Researcher: A phenylalanine near the start of the target, a Bacillota polyketide cyclase/dehydrase, sits where a strand runs beside a helical surface. How does this 68-residue minibinder meet that site?

Target: MAEFTFQTEIYATSQAIWEMYTNLNKRRQWETDLEYILLNGDFATGTSGTMKLQNQPEMPYTLTSVIPQREYWDRTEIPDAGIAICFGHEFTDMGDGTLVKISANLEKSTAITEEEILFLAQVFSDTPQAVLTIKKMVENKND

Starting design: MSKKVYLKFEFYNLPPDYDPDDPNFDEDDYLPIENFEIDEEVFVKVFSSRIVDIIKEAMEEVKEKHKQ

Co-folded model of the target and the binder:
């Protein structure tokens, strides 16, 4: 397994941060290459759907774990690659803010190659700046 | 403002049915983990545009340590 994680504290509620990921109007403000996520049901564990990013094929998408306002994990199948990318979003209440932990890992039934690790690195590379952008957006509202 | 950010890069080649609670688990069978605690301002200024390069260098360091 390969996994990359970014973690920081955001001085806002877990609910405010949750909305930045789950409310598409808010999510588009920081995830500008996202065209859509279409779910075949509620935002809940096991719900399947599709994800479309600009200039990419539509990808099968699954919510693999959902605990409202505390965590969610998803899984996106990469077309014709025999791999899936899983993102974890974990929000821990710290009293004066929320510890936000975003993880990306690569799911494969066989040994992961160096090229696949570098692909995961490219997928992950925008995550730290995205989280810091969310931080600025939600902390400014607290002013 | 947050003062620190944390990065963790795990380069483990784990099987899909891996069980971390297995008492026979041997850490020496796994690639090292790289952990970073960085001031937020330093991260934005120096590191945020170089994430892929930093992961590549960490991966090369892990590979050198894993040679035996």

Modeller: That is the target's Phe4. The binder's first strand pairs with the target's Met1 to Thr8, while its two helices cover the target from Glu114 to Lys135. All structures and outcomes here are predictions, untested by experiment. Each variant is compared with the working design, the best so far.

Researcher: What happens with Y6K, E10G and I51L?

Modeller: Predicted binding is far weaker, with no reliable pose. Binder Tyr6 and Glu10 originally pair with target Gln7 and Glu3, and binder Ile51 rests on target Phe124, Ser125 and Pro128. Glycine's flexibility may loosen the strand, but the mutations cannot be separated.

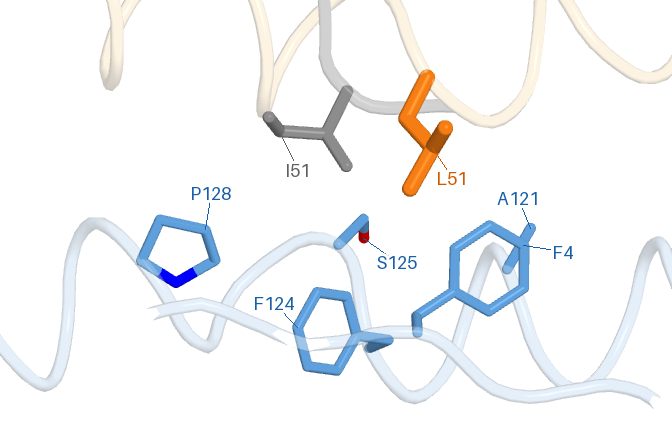
I51L near target Phe124, Ser125 and Pro128, with the old side chain gray, the new one orange and target residues blue. Here and below, any dashes link polar atoms that lie close in one sampled model; the text follows the consensus of the predictions, so the two can differ.

Researcher: And S2K with K8Y?

Modeller: This variant ranks far lower and has no dependable placement. Binder Ser2 only grazes target Tyr11, and binder Lys8 bonds to target Thr5 through the backbone, which tyrosine could also do. The old contacts leave the loss unexplained.

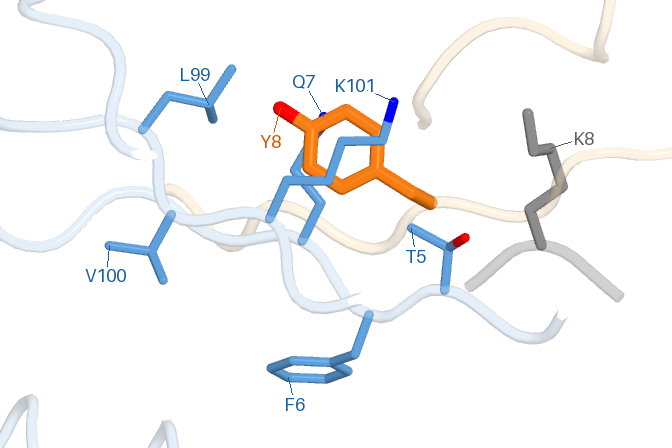
K8Y overlaid on the earlier pose, near target Thr5, Phe6 and Gln7.

Researcher: What about M1L, L7I and P16D?

Modeller: They are predicted to impair binding greatly, leaving the pose uncertain. Binder Met1 and Pro16 have little or no contact, whereas Leu7 lies against target Phe6 and Phe124. Isoleucine branches closer to the backbone and might fit those rings poorly.

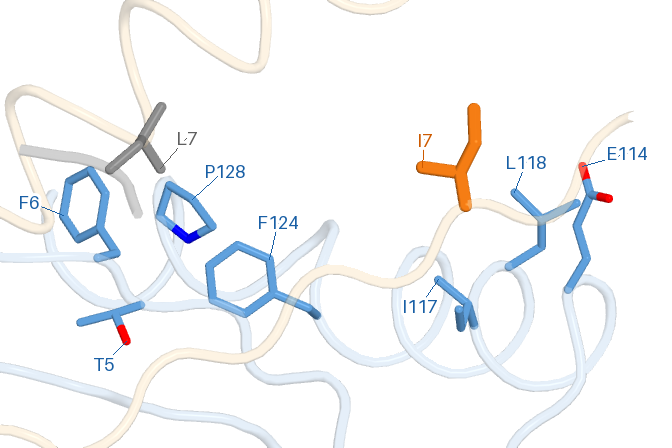
L7I overlaid on the earlier pose, near target Phe6 and Phe124.

Researcher: How do K8D and Y12K fare?

Modeller: Far lower in rank, again without a trustworthy pose. Both binder positions pair with the target strand, at Thr5 and Met1 respectively, and the tyrosine also covers Met1. Aspartate is a poor strand former, so the pairing may suffer.

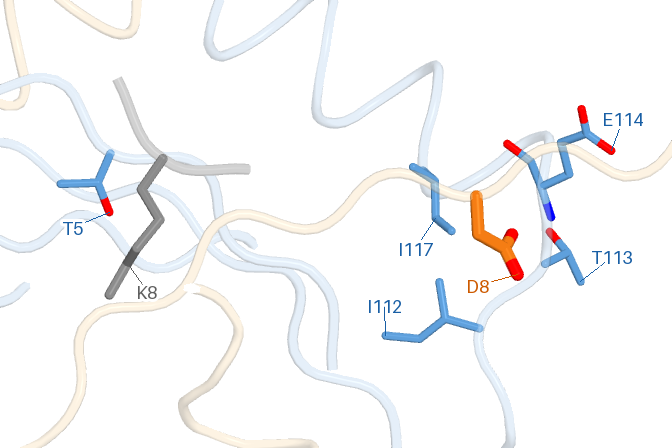
K8D overlaid on the earlier pose, with target Thr5 among the residues shown.

Researcher: What do E40Y, F43Q and V52L do in the helices?

Modeller: Predicted binding is much weaker, and no clear pose emerges. Binder Glu40 originally touches target Leu132 and Lys135, and binder Val52 meets target Ala121 and Gln122. Binder Phe43 covers target Phe6, Pro128 and Leu132, a nonpolar patch that plausibly suits glutamine badly.

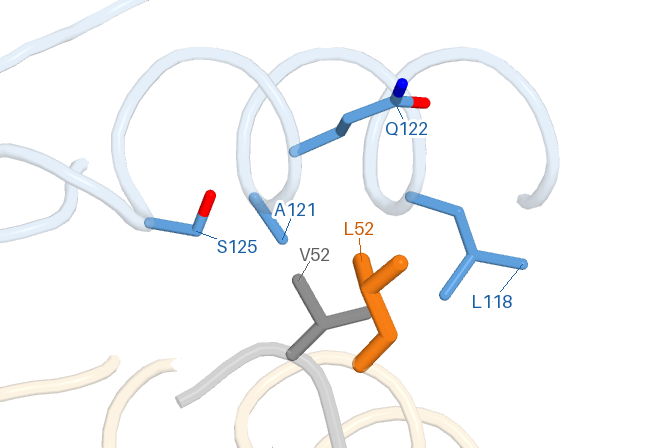
V52L near target Leu118, Ala121, Gln122 and Ser125.

Researcher: And F9L, N13F and I55V?

Modeller: These are predicted to improve binding, and the variant becomes the working design. Binder Leu9 and Val55 keep their predecessors' contacts with target Phe4, and Val55 still meets target Ala121. In the binder's loop, Phe13 lies against target Glu114 and Ile117, where asparagine made no lasting contact. That added nonpolar surface may outweigh packing lost elsewhere, though no mutation is isolated.

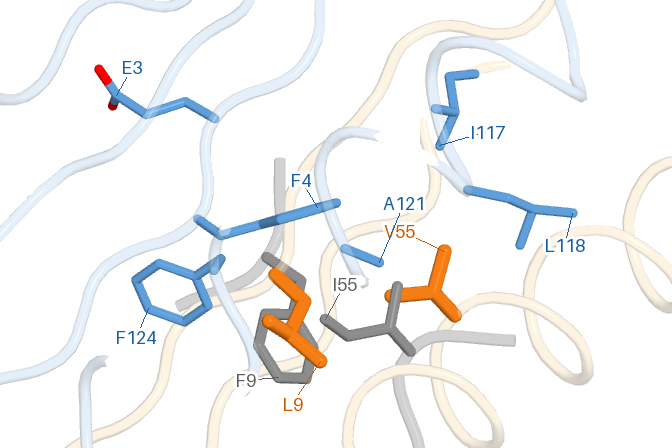
I55V and F9L around target Phe4, Ala121 and Phe124.

Researcher: What about L9F with P32V?

Modeller: The pair ranks higher and is carried forward. Binder Phe9 returns to target Phe4, while Val32 stays off the interface, where replacing proline may steady the binder's second strand. Binder Leu14 gains a backbone hydrogen bond to target Ile112, although binder Phe13 leaves target Ile117. Either mutation could be responsible.

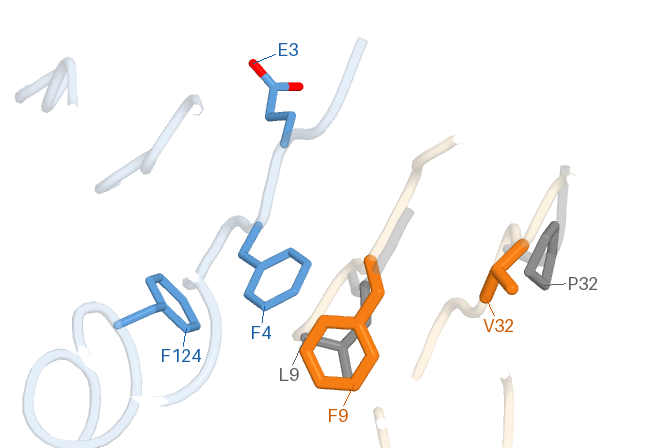
L9F and P32V, with target Glu3, Phe4 and Phe124.

Researcher: What comes of E10K, E34Q and S48A?

Modeller: The ranking is essentially unchanged, so the working design stays. Binder Lys10 removes a like-charge pairing with target Glu3 and keeps the backbone bond, with no evident net benefit. Binder position 34 remains out of contact, and position 48 still just brushes target Ser125.

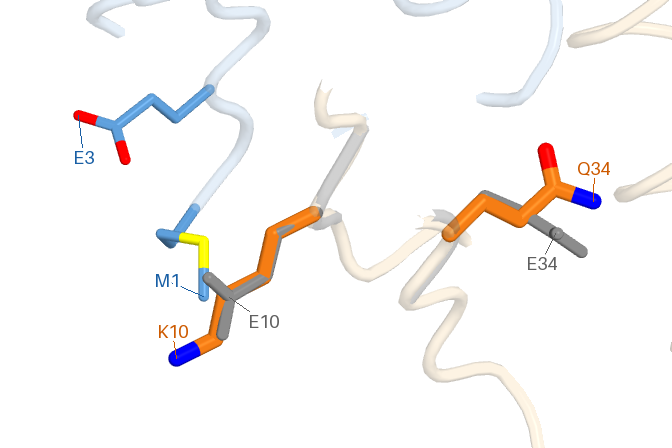
E10K and E34Q, with target Met1 and Glu3.

Researcher: And F13L, E27M and F43V?

Modeller: Predicted binding is about the same, and they are left behind. Binder Leu13 still meets target Glu114, while Met27 loses a glancing touch on target Ala111. The smaller binder Val43 keeps target Pro128 but gives up Phe6 and Leu132. Neither aromatic ring appears essential, perhaps because neighbours compensate: binder Leu7 now reaches target Phe6.

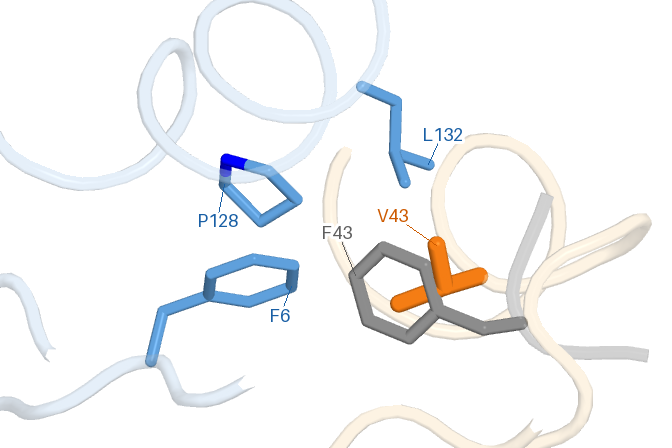
F43V near target Phe6, Pro128 and Leu132.

Researcher: How about L14F and E40R?

Modeller: They rank level with the working design, which stands. Binder Phe14 loses leucine's packing on target Ala111 and Thr113 and its backbone bonds to target Ile112 and Glu114. Binder Arg40 keeps target Leu132 and adds Lys135, despite their matching charges. The contacts do not explain why this costs so little.

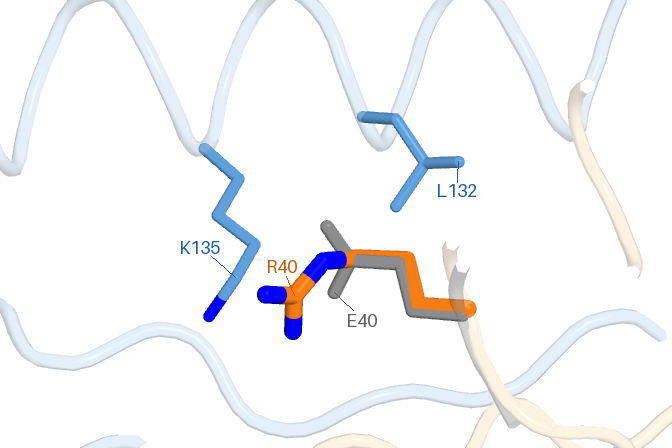
E40R beside target Leu132 and Lys135.

Researcher: What happens with Y6T, L14M and M59R?

Modeller: Predicted binding is far weaker. Binder Thr6 keeps the backbone bond to target Gln7 but loses the packing, and Met14 nearly leaves the target. Binder Arg59 trades methionine's packing on target Glu114, Ile117 and Leu118 for a salt bridge to Glu114. Since L14F gives up similar contacts without a net penalty, the other mutations look more suspect.

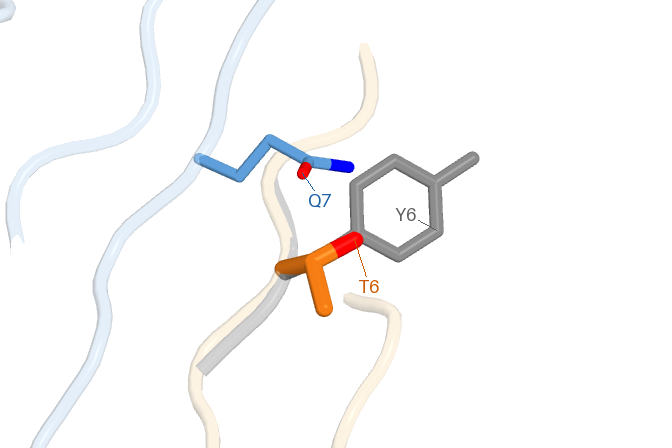
Y6T beside target Gln7.

Researcher: And F13W, P16K and M59N?

Modeller: The variant ranks lower. Binder Trp13 spreads from target Glu114 onto Thr113 and Ile117, but binder Lys16 loses proline's contact with Glu114. Binder Asn59 hydrogen-bonds to that glutamate while abandoning target Ile117 and Leu118. A short polar side chain probably covers these hydrophobic residues less well than methionine.

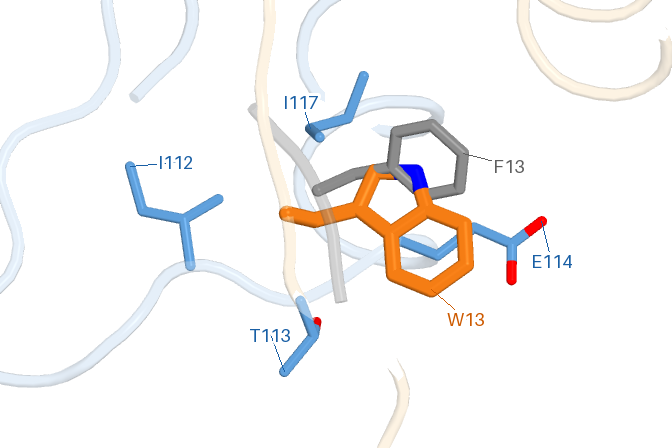
F13W near target Thr113, Glu114 and Ile117.

Researcher: What about Y6L with K8I?

Modeller: Predicted binding hardly moves, so neither is kept. Binder Leu6 preserves both the backbone bond and the packing with target Gln7. Binder Ile8 keeps its bond to target Thr5 and adds side-chain contact. These positions seem to accept aliphatic residues while the strands stay paired.

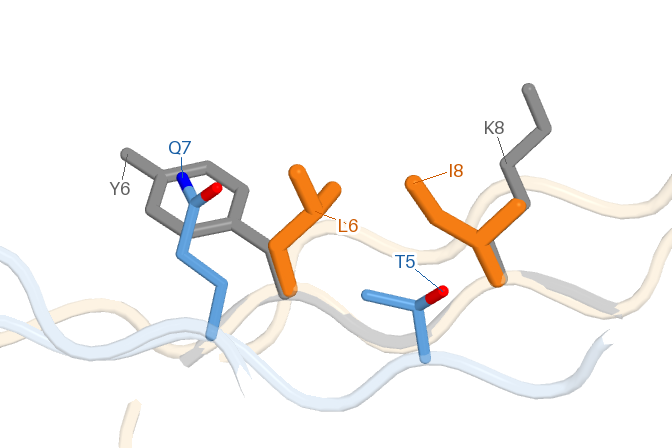
Y6L and K8I opposite target Gln7 and Thr5.

Researcher: How do K4R, V52I and V55I compare?

Modeller: They rank about the same, leaving the working design in place. Binder Arg4 retains the hydrogen bond to target Thr8, and binder Ile55 meets target Phe4 and Ala121 as valine does. Binder Ile52 extends to target Ser125 as binder Ile51 loses it, so packing seems merely redistributed.

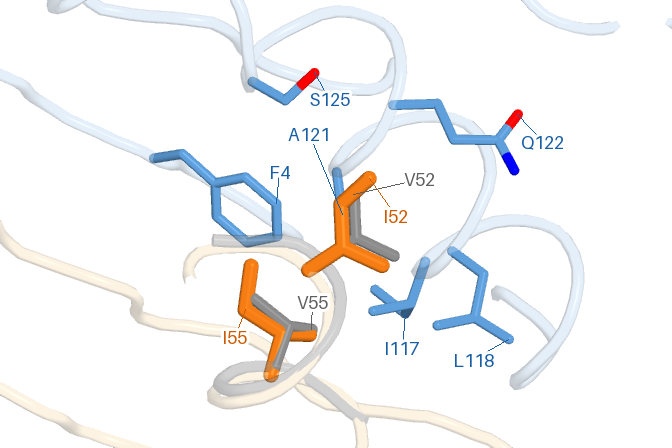
V52I and V55I near target Phe4, Ala121, Gln122 and Ser125.

Researcher: And E10K, E27I and S48A?

Modeller: Predicted binding is stronger, and all three enter the working design. Binder Lys10 again relieves the like charge near target Glu3, and Ala48 still skims target Ser125. Those mutations bring no net gain alongside E34Q, so the difference points to E27I or to keeping binder Glu34. Binder Ile27 loses even the faint touch on target Ala111, so contacts offer no explanation.

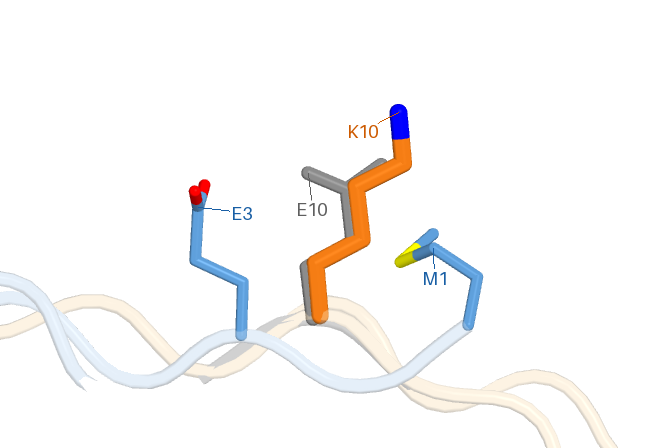
E10K near target Met1 and Glu3.

Researcher: What do L7E, F13Y and M59Q do?

Modeller: They are predicted to impair binding severely, and the pose changes. Binder Glu7 leaves leucine's partner, target Phe124, for a salt bridge with target Lys135. Binder Tyr13 moves onto target Phe4 and Ile117, while binder Gln59 hydrogen-bonds to the backbone of target Glu114 and loses Ile117 and Leu118. Polar groups at two hydrophobic contacts may drive the rearrangement.

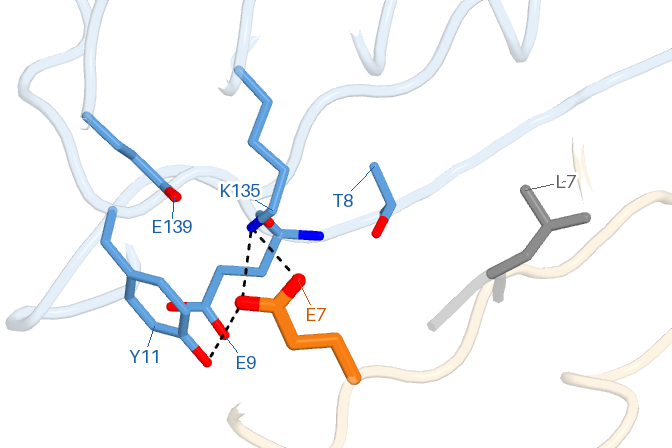
L7E near target Tyr11 and Lys135, with the old binder overlaid on the new pose.

Researcher: What about F13W, I51P and K56R?

Modeller: That variant ranks far lower. Binder Trp13 scarcely reaches target Glu114, and binder Arg56 has only a trace of lysine's contact with target Leu118. Binder Pro51 keeps target Ser125 but loses Pro128. Proline lacks a backbone hydrogen-bond donor and may distort this helix, though its share of the loss is unknown.

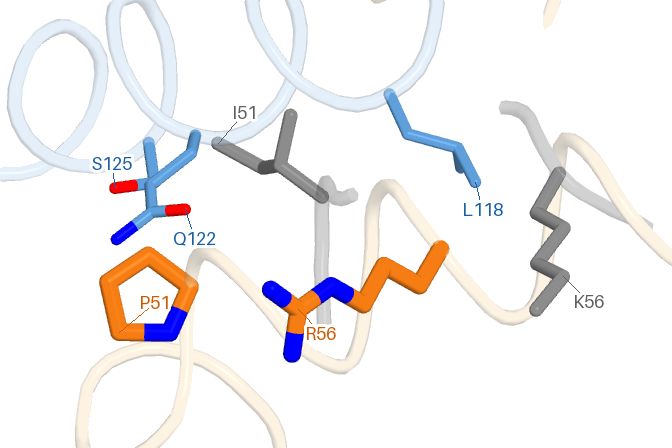
I51P and K56R near target Leu118, Gln122 and Ser125, with the old binder overlaid on the new pose.

Researcher: And F11L with Y12R?

Modeller: Predicted binding is much weaker. Yet binder Leu11 still meets target Ala2, Phe4 and Ile117, and binder Arg12 still pairs with target Met1. The following loop loses some contact with target Thr113 and Glu114. The aromatic rings may fill or support this corner better, but the contacts hardly account for so large a drop.

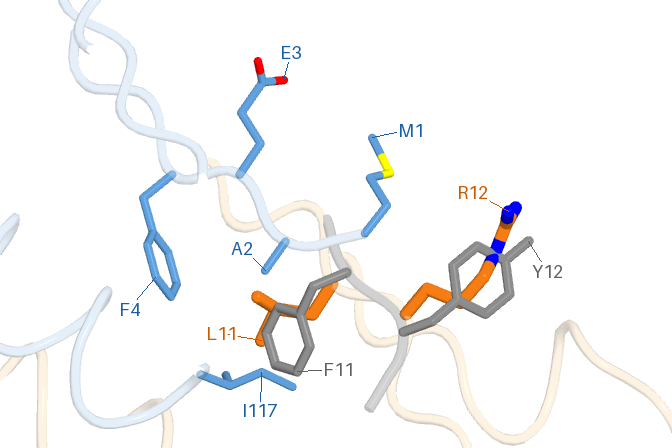
F11L and Y12R near target Met1, Ala2, Phe4 and Ile117.

Researcher: How do F13Y, M59A and K63R fare?

Modeller: They rank far lower. Binder Tyr13 adds a hydrogen bond to target Glu114, and binder Arg63 preserves the salt bridge to it. Binder Ala59, however, loses all of methionine's contacts, and binder Leu14 slips from target Ala111, Ile112 and Thr113. Polar bonds apparently cannot replace that packing.

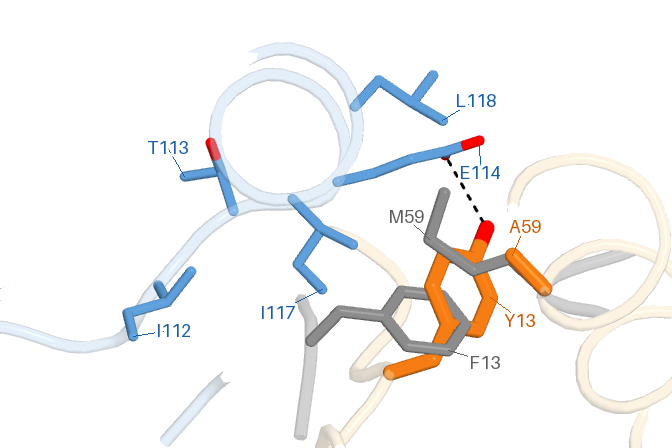
F13Y and M59A near target Glu114, Ile117 and Leu118.

Researcher: Which design comes out best overall?

Modeller: The one carrying E10K, N13F, E27I, P32V, S48A and I55V. It ranks far higher than the start, with a confidently predicted interface.

Final design: MSKKVYLKFKFYFLPPDYDPDDPNFDIDDYLVIENFEIDEEVFVKVFASRIVDIVKEAMEEVKEKHKQ

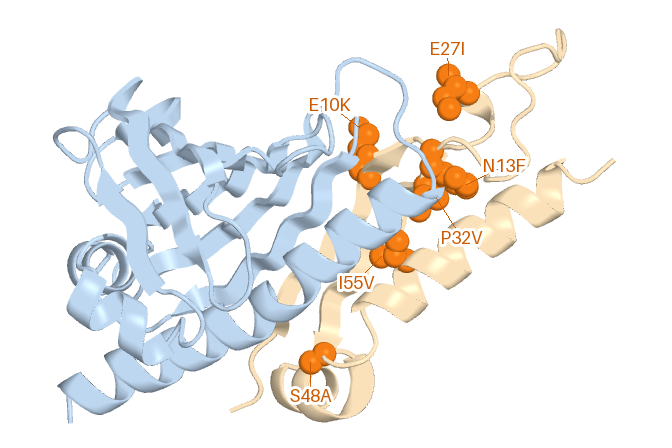
The final complex, with the target pale blue, the binder pale orange and side chains that differ from the start as orange spheres.

Researcher: So what does this target want from a binder?

Modeller: The predictions favor a strand paired along target Met1 to Thr8, backed by nonpolar side chains. Binder Val5 and Leu7 meet target Phe6 and Phe124, binder Phe9 and Phe11 meet target Phe4, and a hydrophobic residue at binder position 13 lies against target Glu114.

In the binder's helices, they favor Ile51 against target Pro128, valine or isoleucine at 52 and 55 around target Ala121, and a nonpolar residue at 43. Binder Met59 covers target Ile117 and Leu118, with Lys63 supplying a salt bridge to target Glu114. Every variant replacing that methionine ranks lower, although each carries other mutations too.

With the same caution, the predictions argue against glycine or aspartate in the pairing strand, proline at binder position 51, losing the aromatic pair at 11 and 12, and trading hydrophobic packing at 7, 43 or 59 for polar side chains.